# Shaping a nanobody's interface with VapC

On the bacterial ribonuclease VapC, this nanobody covers a patch of helices and an adjoining loop, where hydrophobic side chains mingle with histidines, serines and acidic residues. The structures here are computed, and every verdict on binding comes from a prediction about the interface, with nothing measured.

Target sequence: MRALLDVNVLIALHDCEHVHHDRAVEWFDANIEQGWASSPLTQNGCLRVMSQAAYSHPQPLAMLVHMLQSSTAAPWHQLWPDDISILDAAHFRHAHIHSPRQLTDLYLLGLAVQHQGCLVSFDQRMPLSAVHGAEPAHMVIL

Starting nanobody: QVQLQESGGGLVQAGGSLRLSCAASGSISSSDPFGWYRQAPGKQREFVAISMFFFTAKAGSVKGRFTISRDNAKNTVYLQMNSLEPEDTAVYYCNVFVWGPQYWGQGTQVTVSA

Co-folded model of the target and the binder:
Amino acid sequence: MRALLDVNVLIALHDCEHVHHDRAVEWFDANIEQGWASSPLTQNGCLRVMSQAAYSHPQPLAMLVHMLQSSTAAPWHQLWPDDISILDAAHFRHAHIHSPRQLTDLYLLGLAVQHQGCLVSFDQRMPLSAVHGAEPAHMVIL
Amino acid sequence: QVQLQESGGGLVQAGGSLRLSCAASGSISSSDPFGWYRQAPGKQREFVAISMFFFTAKAGSVKGRFTISRDNAKNTVYLQMNSLEPEDTAVYYCNVFVWGPQYWGQGTQVTVSA
Repeated sequence: MRALLDVNVLIALHDCEHVHHDRAVEWFDANIEQGWASSPLTQNGCLRVMSQAAYSHPQPLAMLVHMLQSSTAAPWHQLWPDDISILDAAHFRHAHIHSPRQLTDLYLLGLAVQHQGCLVSFDQRMPLSAVHGAEPAHMVIL
Repeated sequence: QVQLQESGGGLVQAGGSLRLSCAASGSISSSDPFGWYRQAPGKQREFVAISMFFFTAKAGSVKGRFTISRDNAKNTVYLQMNSLEPEDTAVYYCNVFVWGPQYWGQGTQVTVSA
């Protein structure tokens, strides 16, 4: 399955001092031939978080843009457009969403299900039942 | 704008080693993916190894046998190939991905005899 990396996994890959950098790199190396994906949402989120002064290792935005351009230029990367809506009851069971903090990852899981791929995340507390058609295989916890 | 020059190919016996080099002329960044692909006769070009800003990656078929390294001061990437097998026989191409275009070398032949 092609793997959509959530924002935090994408950050961990692009920051060599990140506490989870080695875990993200190890997974990426083992799975690179299956392909990975990003969406406009994950790209924007990665750039926004890493460029903030409050981030532990902030970097100039121009440098971050270049780094992400480079990592997404390789042929095993695929851009997945943000073409579903968290508002769509055909994709999501809103009553099963228990925290605002889950919204982005649940959206990304729905996007991964649509593309018959998986979501890669560090967060284990995501309710699969909130996303129609989501199965354990659609979720990879690092 | 980027030109790539491979070297180091040749004939080697199974179990032997070769070191490939690829020098880039022109402007590339240390973060640009810079690496190696190969194409055996009658087959599609396949990924071998790549060096990126934060990490290197290798195809599963060459893990433990091939090592990629990069000298950013010389704009050069290296492929150390150990424990070579006849199945490694191919033309080896170096490649760099720059936002927008990608660039390819002319290729260097590697032949592994049984």

Residues are numbered sequentially along each chain, without an antibody numbering scheme. Each round mutates the current lead, the best nanobody so far, and is compared with it.

## CDR1 and the aromatic side chains

Round 1 combines Asp32Gln in CDR1 with Phe54Tyr in CDR2. Asp32 hydrogen-bonds to target Ser70, while Phe54 rests against target Leu13, His14, His21 and Ser71. The prediction is that the pair weakens binding, so it is dropped. The variant has no reliable pose, which leaves the cause open.

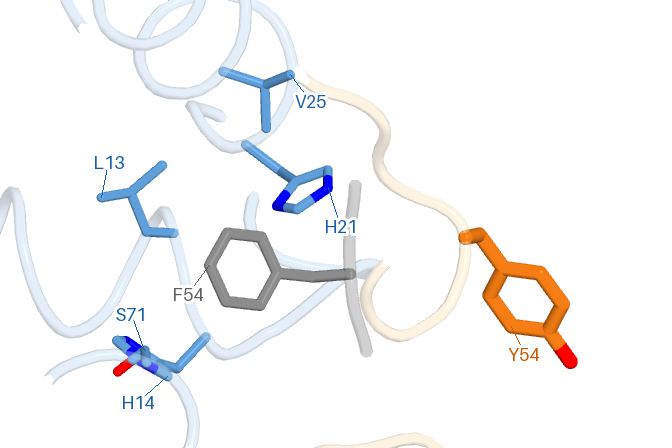
Phe54Tyr overlaid on the earlier pose near target Leu13, His14 and His21, with the old side chain gray, the new one orange and target residues blue. These views use one predicted model apiece and draw its polar contacts as dashes; the description keeps to bonds found in a majority of the models.

Round 2 brings Ser29Lys and Phe55Met. The binder's Ser29 touches and hydrogen-bonds to target His66, and Phe55 lies on target Val25 and Phe28. With both installed, the nanobody is expected to be an inferior binder, and the lead stands. Again the model cannot place it with confidence. Trading a flat ring for a flexible chain may cost packing, but the lysine could equally be responsible.

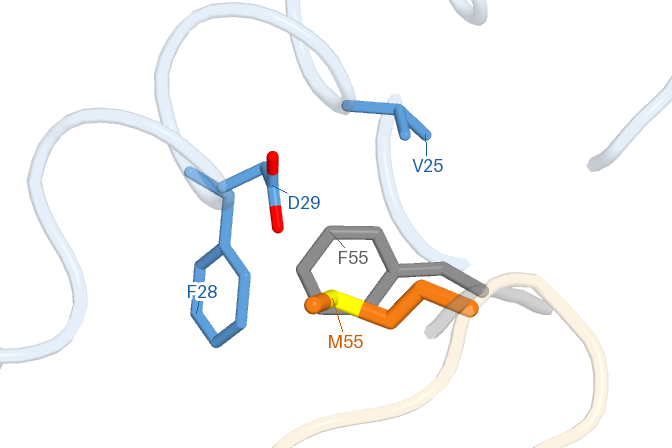
Phe55Met beside target Val25, Phe28 and Asp29.

Round 3 pairs Ser31Phe in CDR1 with Trp99Pro in CDR3. Ser31 hydrogen-bonds to target His66 and Ser70, and Trp99 leans on target Gln69. In predicted binding, the pair makes the nanobody superior, and it becomes the current lead. Phe31 spreads over target Met63, His66 and Met67, while Pro99 meets target His66 and Gln69. Covering greasy methionines with a ring plausibly outweighs the lost hydrogen bonds, though either mutation may contribute.

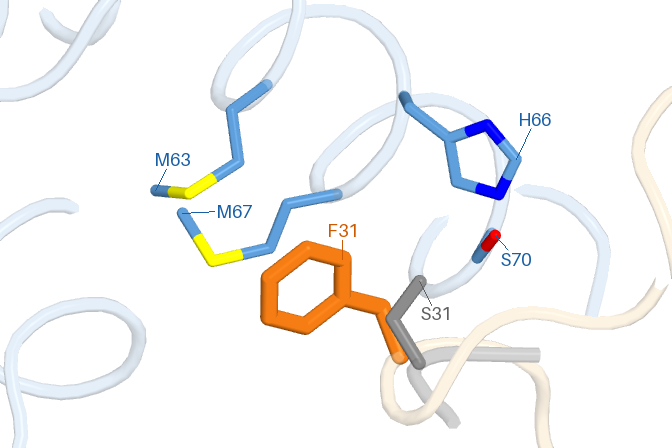
Ser31Phe among target Met63, His66, Met67 and Ser70.

Round 4 makes Phe31Asp alone, replacing the ring on that methionine patch. The model suggests that this weakens binding, so Phe31 stays. Aspartate only grazes target His66, Met67 and Ser70. A short, charged side chain probably cannot cover a nonpolar surface, which supports a real role for the phenylalanine.

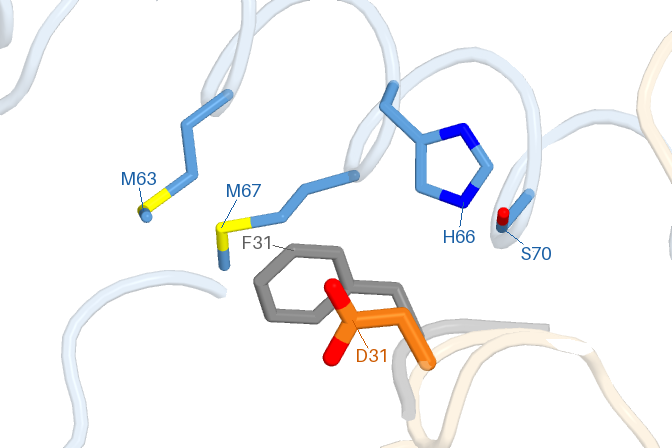
Phe31Asp facing target Met63, His66, Met67 and Ser70.

Round 5 tries Pro33Val in CDR1, where proline sits against target Ser70. With valine installed, the nanobody is predicted to be a superior binder and takes over as lead. Val33 contacts target Ser70 and Ala74 and forms a backbone hydrogen bond to Ser70, although the binder's Asp32 loses its bond to that serine. Unlike proline, valine has a backbone NH to donate, and this may help along with the wider nonpolar contact.

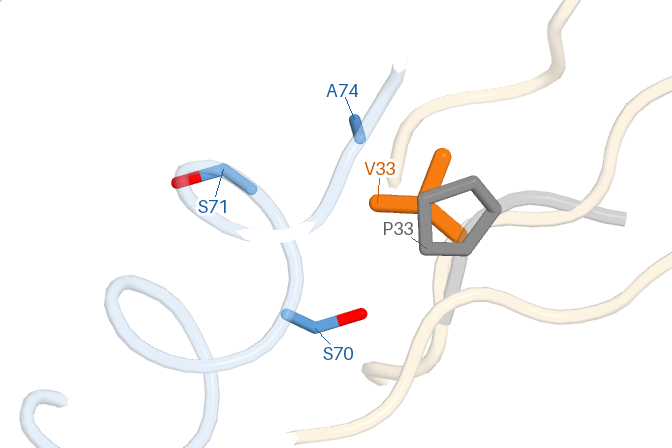
Pro33Val next to target Ser70, Ser71 and Ala74.

## CDR2 and the Val33 contact

Round 6 introduces Thr56Lys at a CDR2 position that merely brushes target Asp29. For binding, the computation rates this variant inferior to the current lead, and it is set aside. Lysine forms no salt bridge and stays just as peripheral. Elsewhere, some packing is gained while Val33 loses its backbone bond to target Ser70, but the local contacts do not explain the decline.

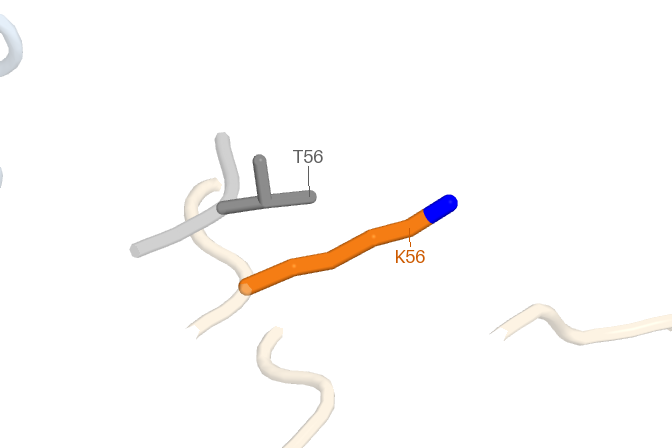
Thr56Lys, with no target residue near enough to be drawn.

Round 7 makes Ala57Lys, where alanine nestles against target Phe28, Asp29 and Ile32. The expectation is that binding stays about the same, and the lead keeps alanine. Lys57 forms a salt bridge with target Asp29, hydrogen-bonds to its backbone and lies along target Ile32 and Glu33. The cost of shedding water from charged groups, and the loss of Val33's backbone bond, may cancel those gains.

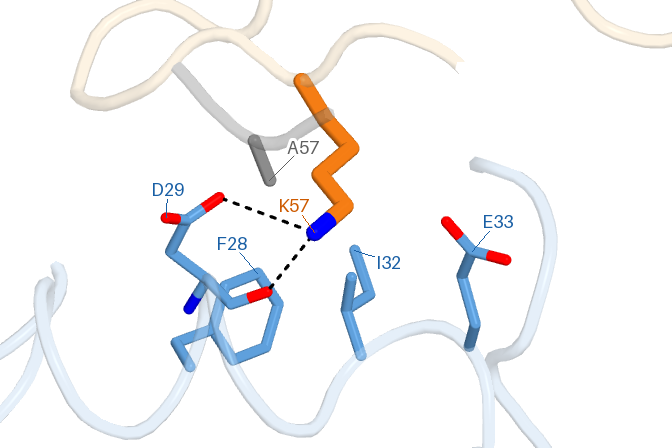
Ala57Lys with target Phe28, Asp29, Ile32 and Glu33.

Round 8 joins the reversion Val33Pro to Phe53Tyr. Val33 holds target Ser70 and Ala74, and Phe53 contacts target His14, Met67, Ser70 and Ser71. Carrying both, the nanobody is modelled as an inferior binder and is discarded. Proline keeps only its packing against Ser70, and Tyr53 finds no stable contact. The reversion undoes an earlier gain, so the tyrosine's share of the loss is uncertain.

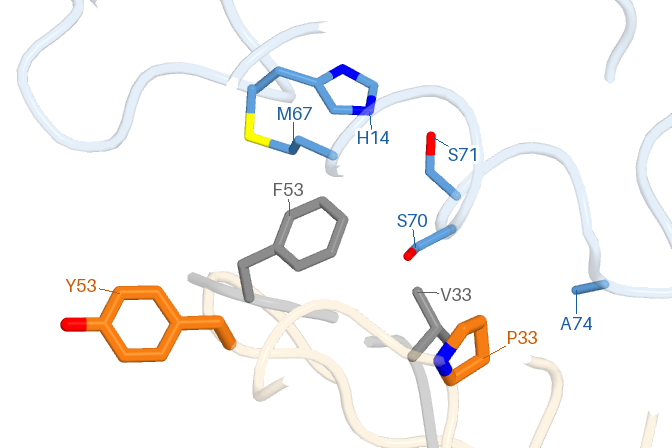
Val33Pro and Phe53Tyr around target His14, Met67, Ser70, Ser71 and Ala74.

Round 9 combines Val33Ala with Ala57Val, altering the contacts with target Ser70 and Ala74 and with target Phe28, Asp29 and Ile32, respectively. Predicted binding falls below that of the current lead, which stays. Ala33 retains the backbone bond but loses the packing. Val57 reaches no new partners, and the binder's Phe47 and Ile50 leave target Ile32. Too little bulk at 33 or crowding at 57 could be responsible.

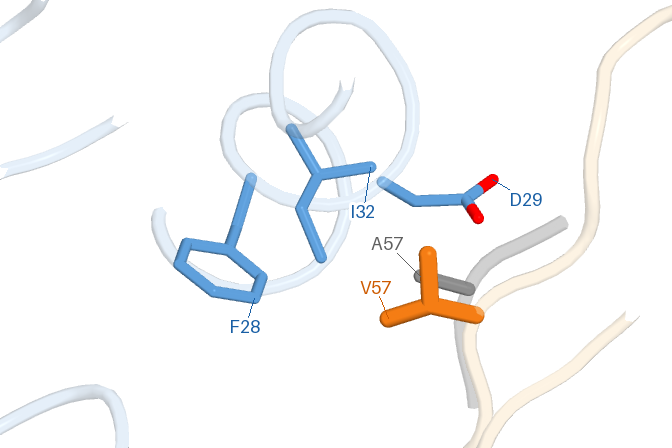
Ala57Val against target Phe28, Asp29 and Ile32.

## Around the central helix and the target loop

Round 10 tests Asp32Val and Val98Thr. In the current lead, Asp32 hydrogen-bonds to target His66, and Val98 in CDR3 hardly reaches target Ala73. The calculation suggests that the pair strengthens binding, and both are carried forward. Val32 makes no lasting contact, and Thr98 remains marginal. However, Phe31 gains a backbone bond to target Ser70 as Val33 loses its own, and the binder's Met52 meets target Phe28. The benefit may be indirect, through a resettling of the loops.

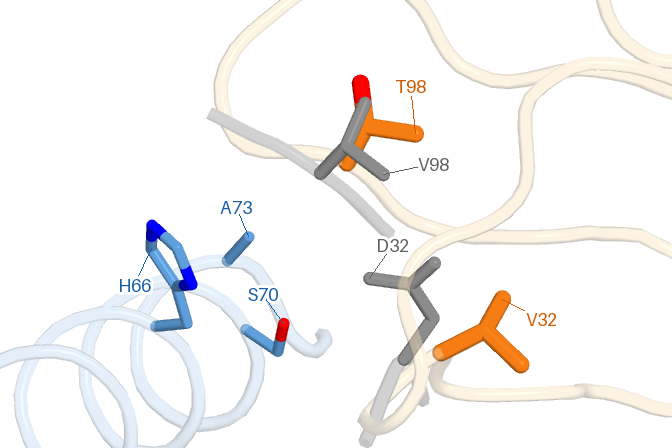
Asp32Val and Val98Thr near target His66, Ser70 and Ala73.

Round 11 applies Phe31Pro and Phe54Asp. Phe31 covers target Met63, His66 and Met67, while Phe54 now lies on target His14, Cys16 and Met67. With these mutations installed, the nanobody is expected to be an inferior binder, so neither is kept. Pro31 no longer reaches Met63. Asp54 touches Cys16 and hydrogen-bonds to target His21 but gives up His14 and Met67. Lost aromatic coverage at either site is a likely cause.

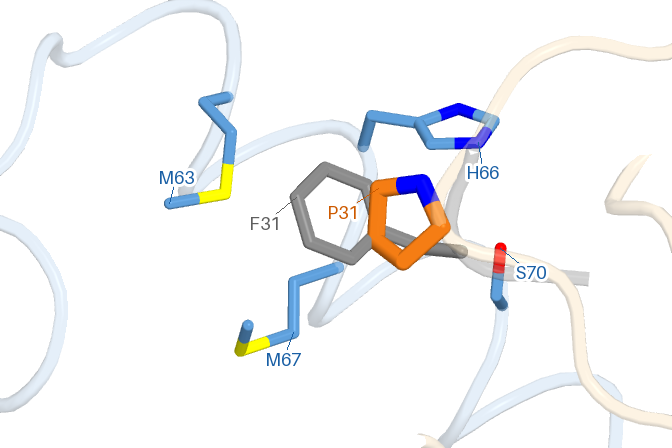
Phe31Pro beside target Met63, His66, Met67 and Ser70.

Round 12 changes the same two rings with Phe31Ile and Phe54Tyr. In computed binding, the variant is far inferior to the current lead and is dropped. Ile31 still contacts both target methionines but stops packing against His66, and Tyr54 keeps the old ring's partners. The binder's Lys58 also loses a salt bridge to target Asp29. These shifts hardly explain so large a drop, although both variants containing Tyr54 have fared poorly.

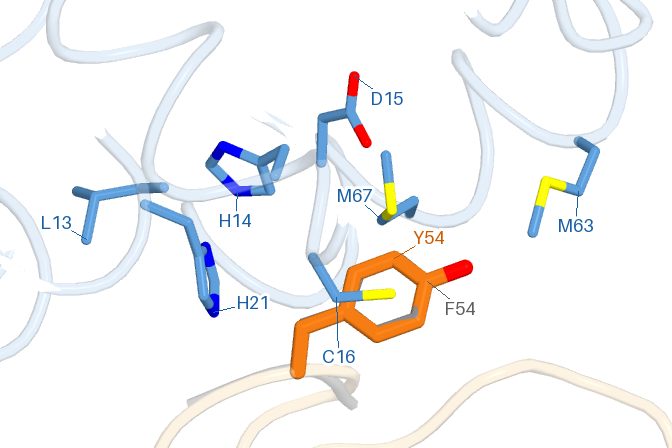
Phe54Tyr among target residues including His14, Cys16, His21 and Met67.

Round 13 pairs Ala59Met with Phe97Ile. Ala59 in CDR2 only skims target Glu33, whereas Phe97 in CDR3 rests on the target loop at Ala74 and Pro75. The prediction is that the pair greatly weakens binding, and the lead is unchanged. Met59 remains peripheral, and Ile97 contacts only target Ala73. Aromatic rings stack well against proline, so losing Pro75 is a plausible cause, though the methionine is not tested separately.

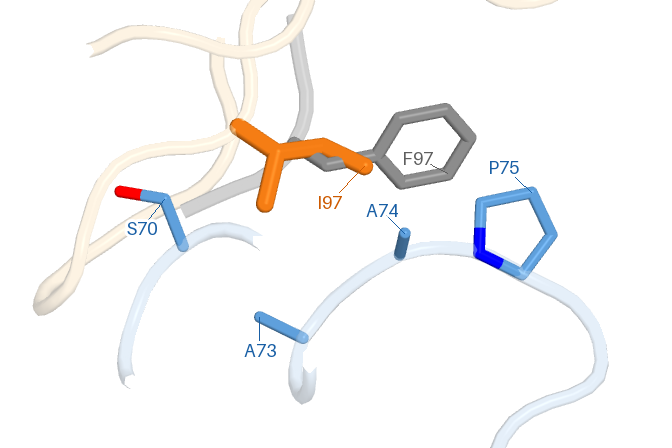
Phe97Ile by target Ser70, Ala73, Ala74 and Pro75.

## The acidic edge and the neighboring packing sites

Round 14 makes Ile50Leu and Ala57Glu in CDR2. Ile50 contacts target Ile32 and Pro75, and Ala57 contacts target Phe28 and Ile32. With both in place, the nanobody is predicted to be a far inferior binder and is rejected. No dependable pose emerges. Glutamate may be repelled by target Asp29 and Glu33, though leucine's different branching could also matter.

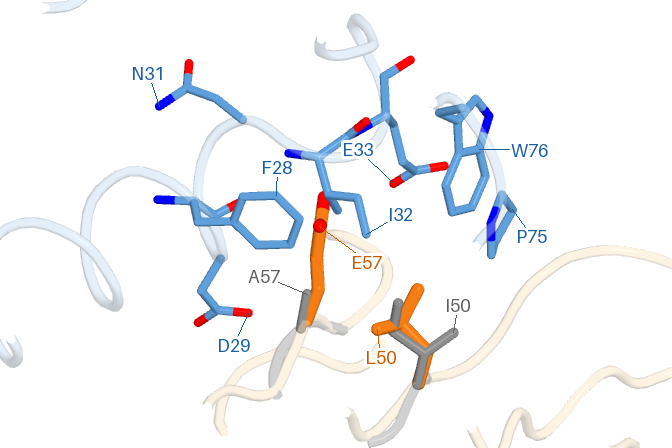
Ala57Glu and Ile50Leu overlaid on the earlier pose near target Phe28, Asp29, Ile32, Glu33 and Pro75.

Round 15 combines Ala57His, at that same site, with Pro99Thr, where proline touches target Gln69. In modelled binding, the variant is superior and becomes the current lead. His57 hydrogen-bonds to target Asp29 and Glu33 and packs against target Ile32, Glu33 and Trp76. Thr99 keeps the Gln69 contact. A ring that can also donate hydrogen bonds seems suited to this mixed acidic and nonpolar surface, but threonine may share the credit.

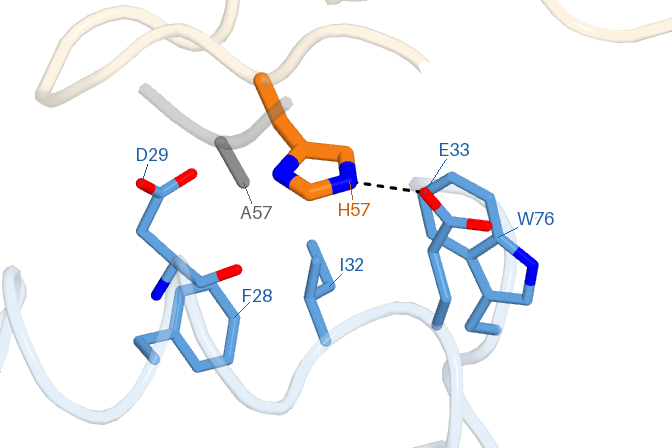
His57 replacing alanine among target Phe28, Asp29, Ile32, Glu33 and Trp76.

Round 16 tries His57Val and Phe97Asn. His57 holds the target's acidic pair, and Phe97 covers target Ala73, Ala74 and Pro75. The model indicates that these mutations greatly weaken binding, so the lead stays. Val57 packs against target Phe28, Asp29 and Ile32 without hydrogen bonds, and Asn97 misses Pro75, as isoleucine did. Both losses may contribute.

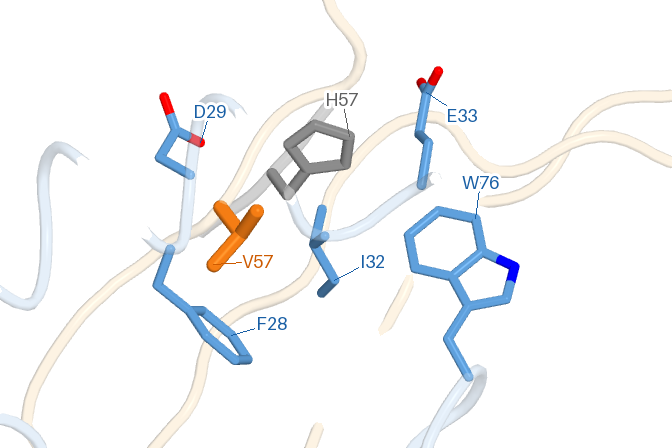
His57Val near target Phe28, Asp29, Ile32, Glu33 and Trp76.

Round 17 brings Phe54Trp and Phe97Trp. Phe54 now contacts target Leu13, His14 and Phe28, while Phe97 lies on the target loop. With both tryptophans installed, the nanobody is expected to be a roughly equivalent binder, and the phenylalanines are retained. Trp54 keeps those partners and adds hydrogen bonds to target His14 and Ser71. Trp97 holds Ala74 and Pro75 but leaves Ala73. Both sites appear to tolerate a larger ring, although opposing effects could be cancelling.

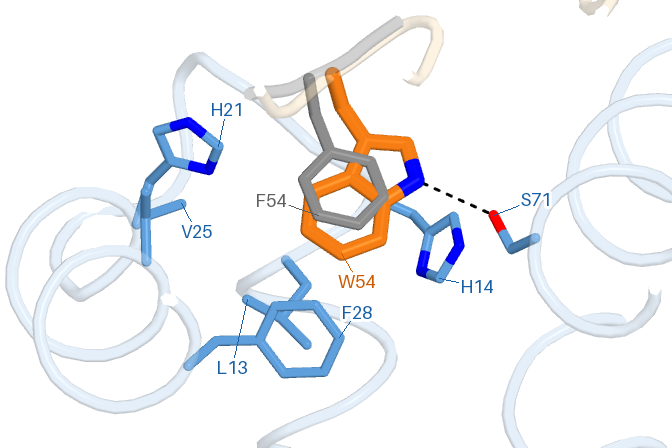
Phe54Trp with target Leu13, His14, Phe28 and Ser71.

Round 18 pairs Phe31Asn with Thr99Val, replacing the ring on target Met63, His66 and Met67 and the threonine on target Gln69. Predicted binding is inferior to that of the current lead, and neither mutation is kept. Asn31 hydrogen-bonds to His66 and, through its backbone, to target Ser70, but abandons both methionines. Val99 still touches Gln69. As with serine, polar bonds at 31 seem a poor substitute for nonpolar coverage.

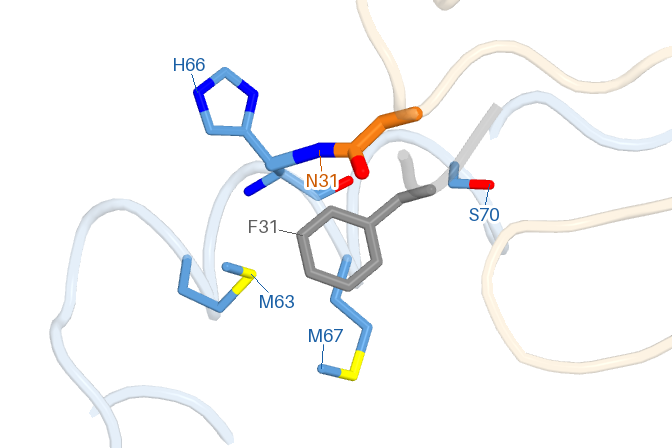
Phe31Asn facing target Met63, His66, Met67 and Ser70.

## What the VapC surface favors

The best design is the lead from round 15, carrying Ser31Phe, Asp32Val, Pro33Val, Ala57His, Val98Thr and Trp99Thr. It has a confidently modelled interface and is predicted to bind far better than the starting nanobody.

Final nanobody: QVQLQESGGGLVQAGGSLRLSCAASGSISSFVVFGWYRQAPGKQREFVAISMFFFTHKAGSVKGRFTISRDNAKNTVYLQMNSLEPEDTAVYYCNVFTTGPQYWGQGTQVTVSA

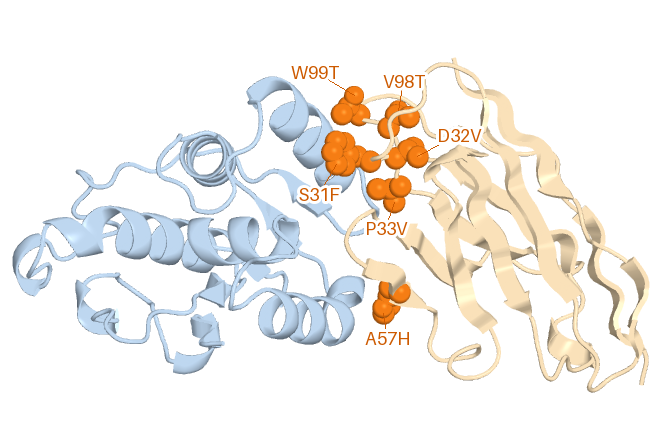
The whole final complex, with the target pale blue, the binder pale orange and side chains that differ from the start as orange spheres.

The predictions favor broad aromatic coverage. Binder position 31 does best with phenylalanine over target Met63, His66 and Met67, and position 97 with an aromatic ring against target Pro75. In CDR2, Phe53, Phe54 and Phe55 cover the surface formed by target Leu13, His14, Val25, Phe28 and Met67. Valine suits position 33 beside target Ala74. At 57, the predictions favor histidine, which bonds to target Asp29 and Glu33 while packing against Ile32 and Trp76.

They disfavor small or polar residues at 31, nonaromatic residues at 97, proline at 33 and lysine at 56. Tyrosine at 53 or 54, aspartate at 54, and glutamate or valine at 57 are also suspect, though seen only alongside other mutations. On this surface, an extra hydrogen bond or salt bridge seems most useful when the side chain also preserves or extends the packing around it.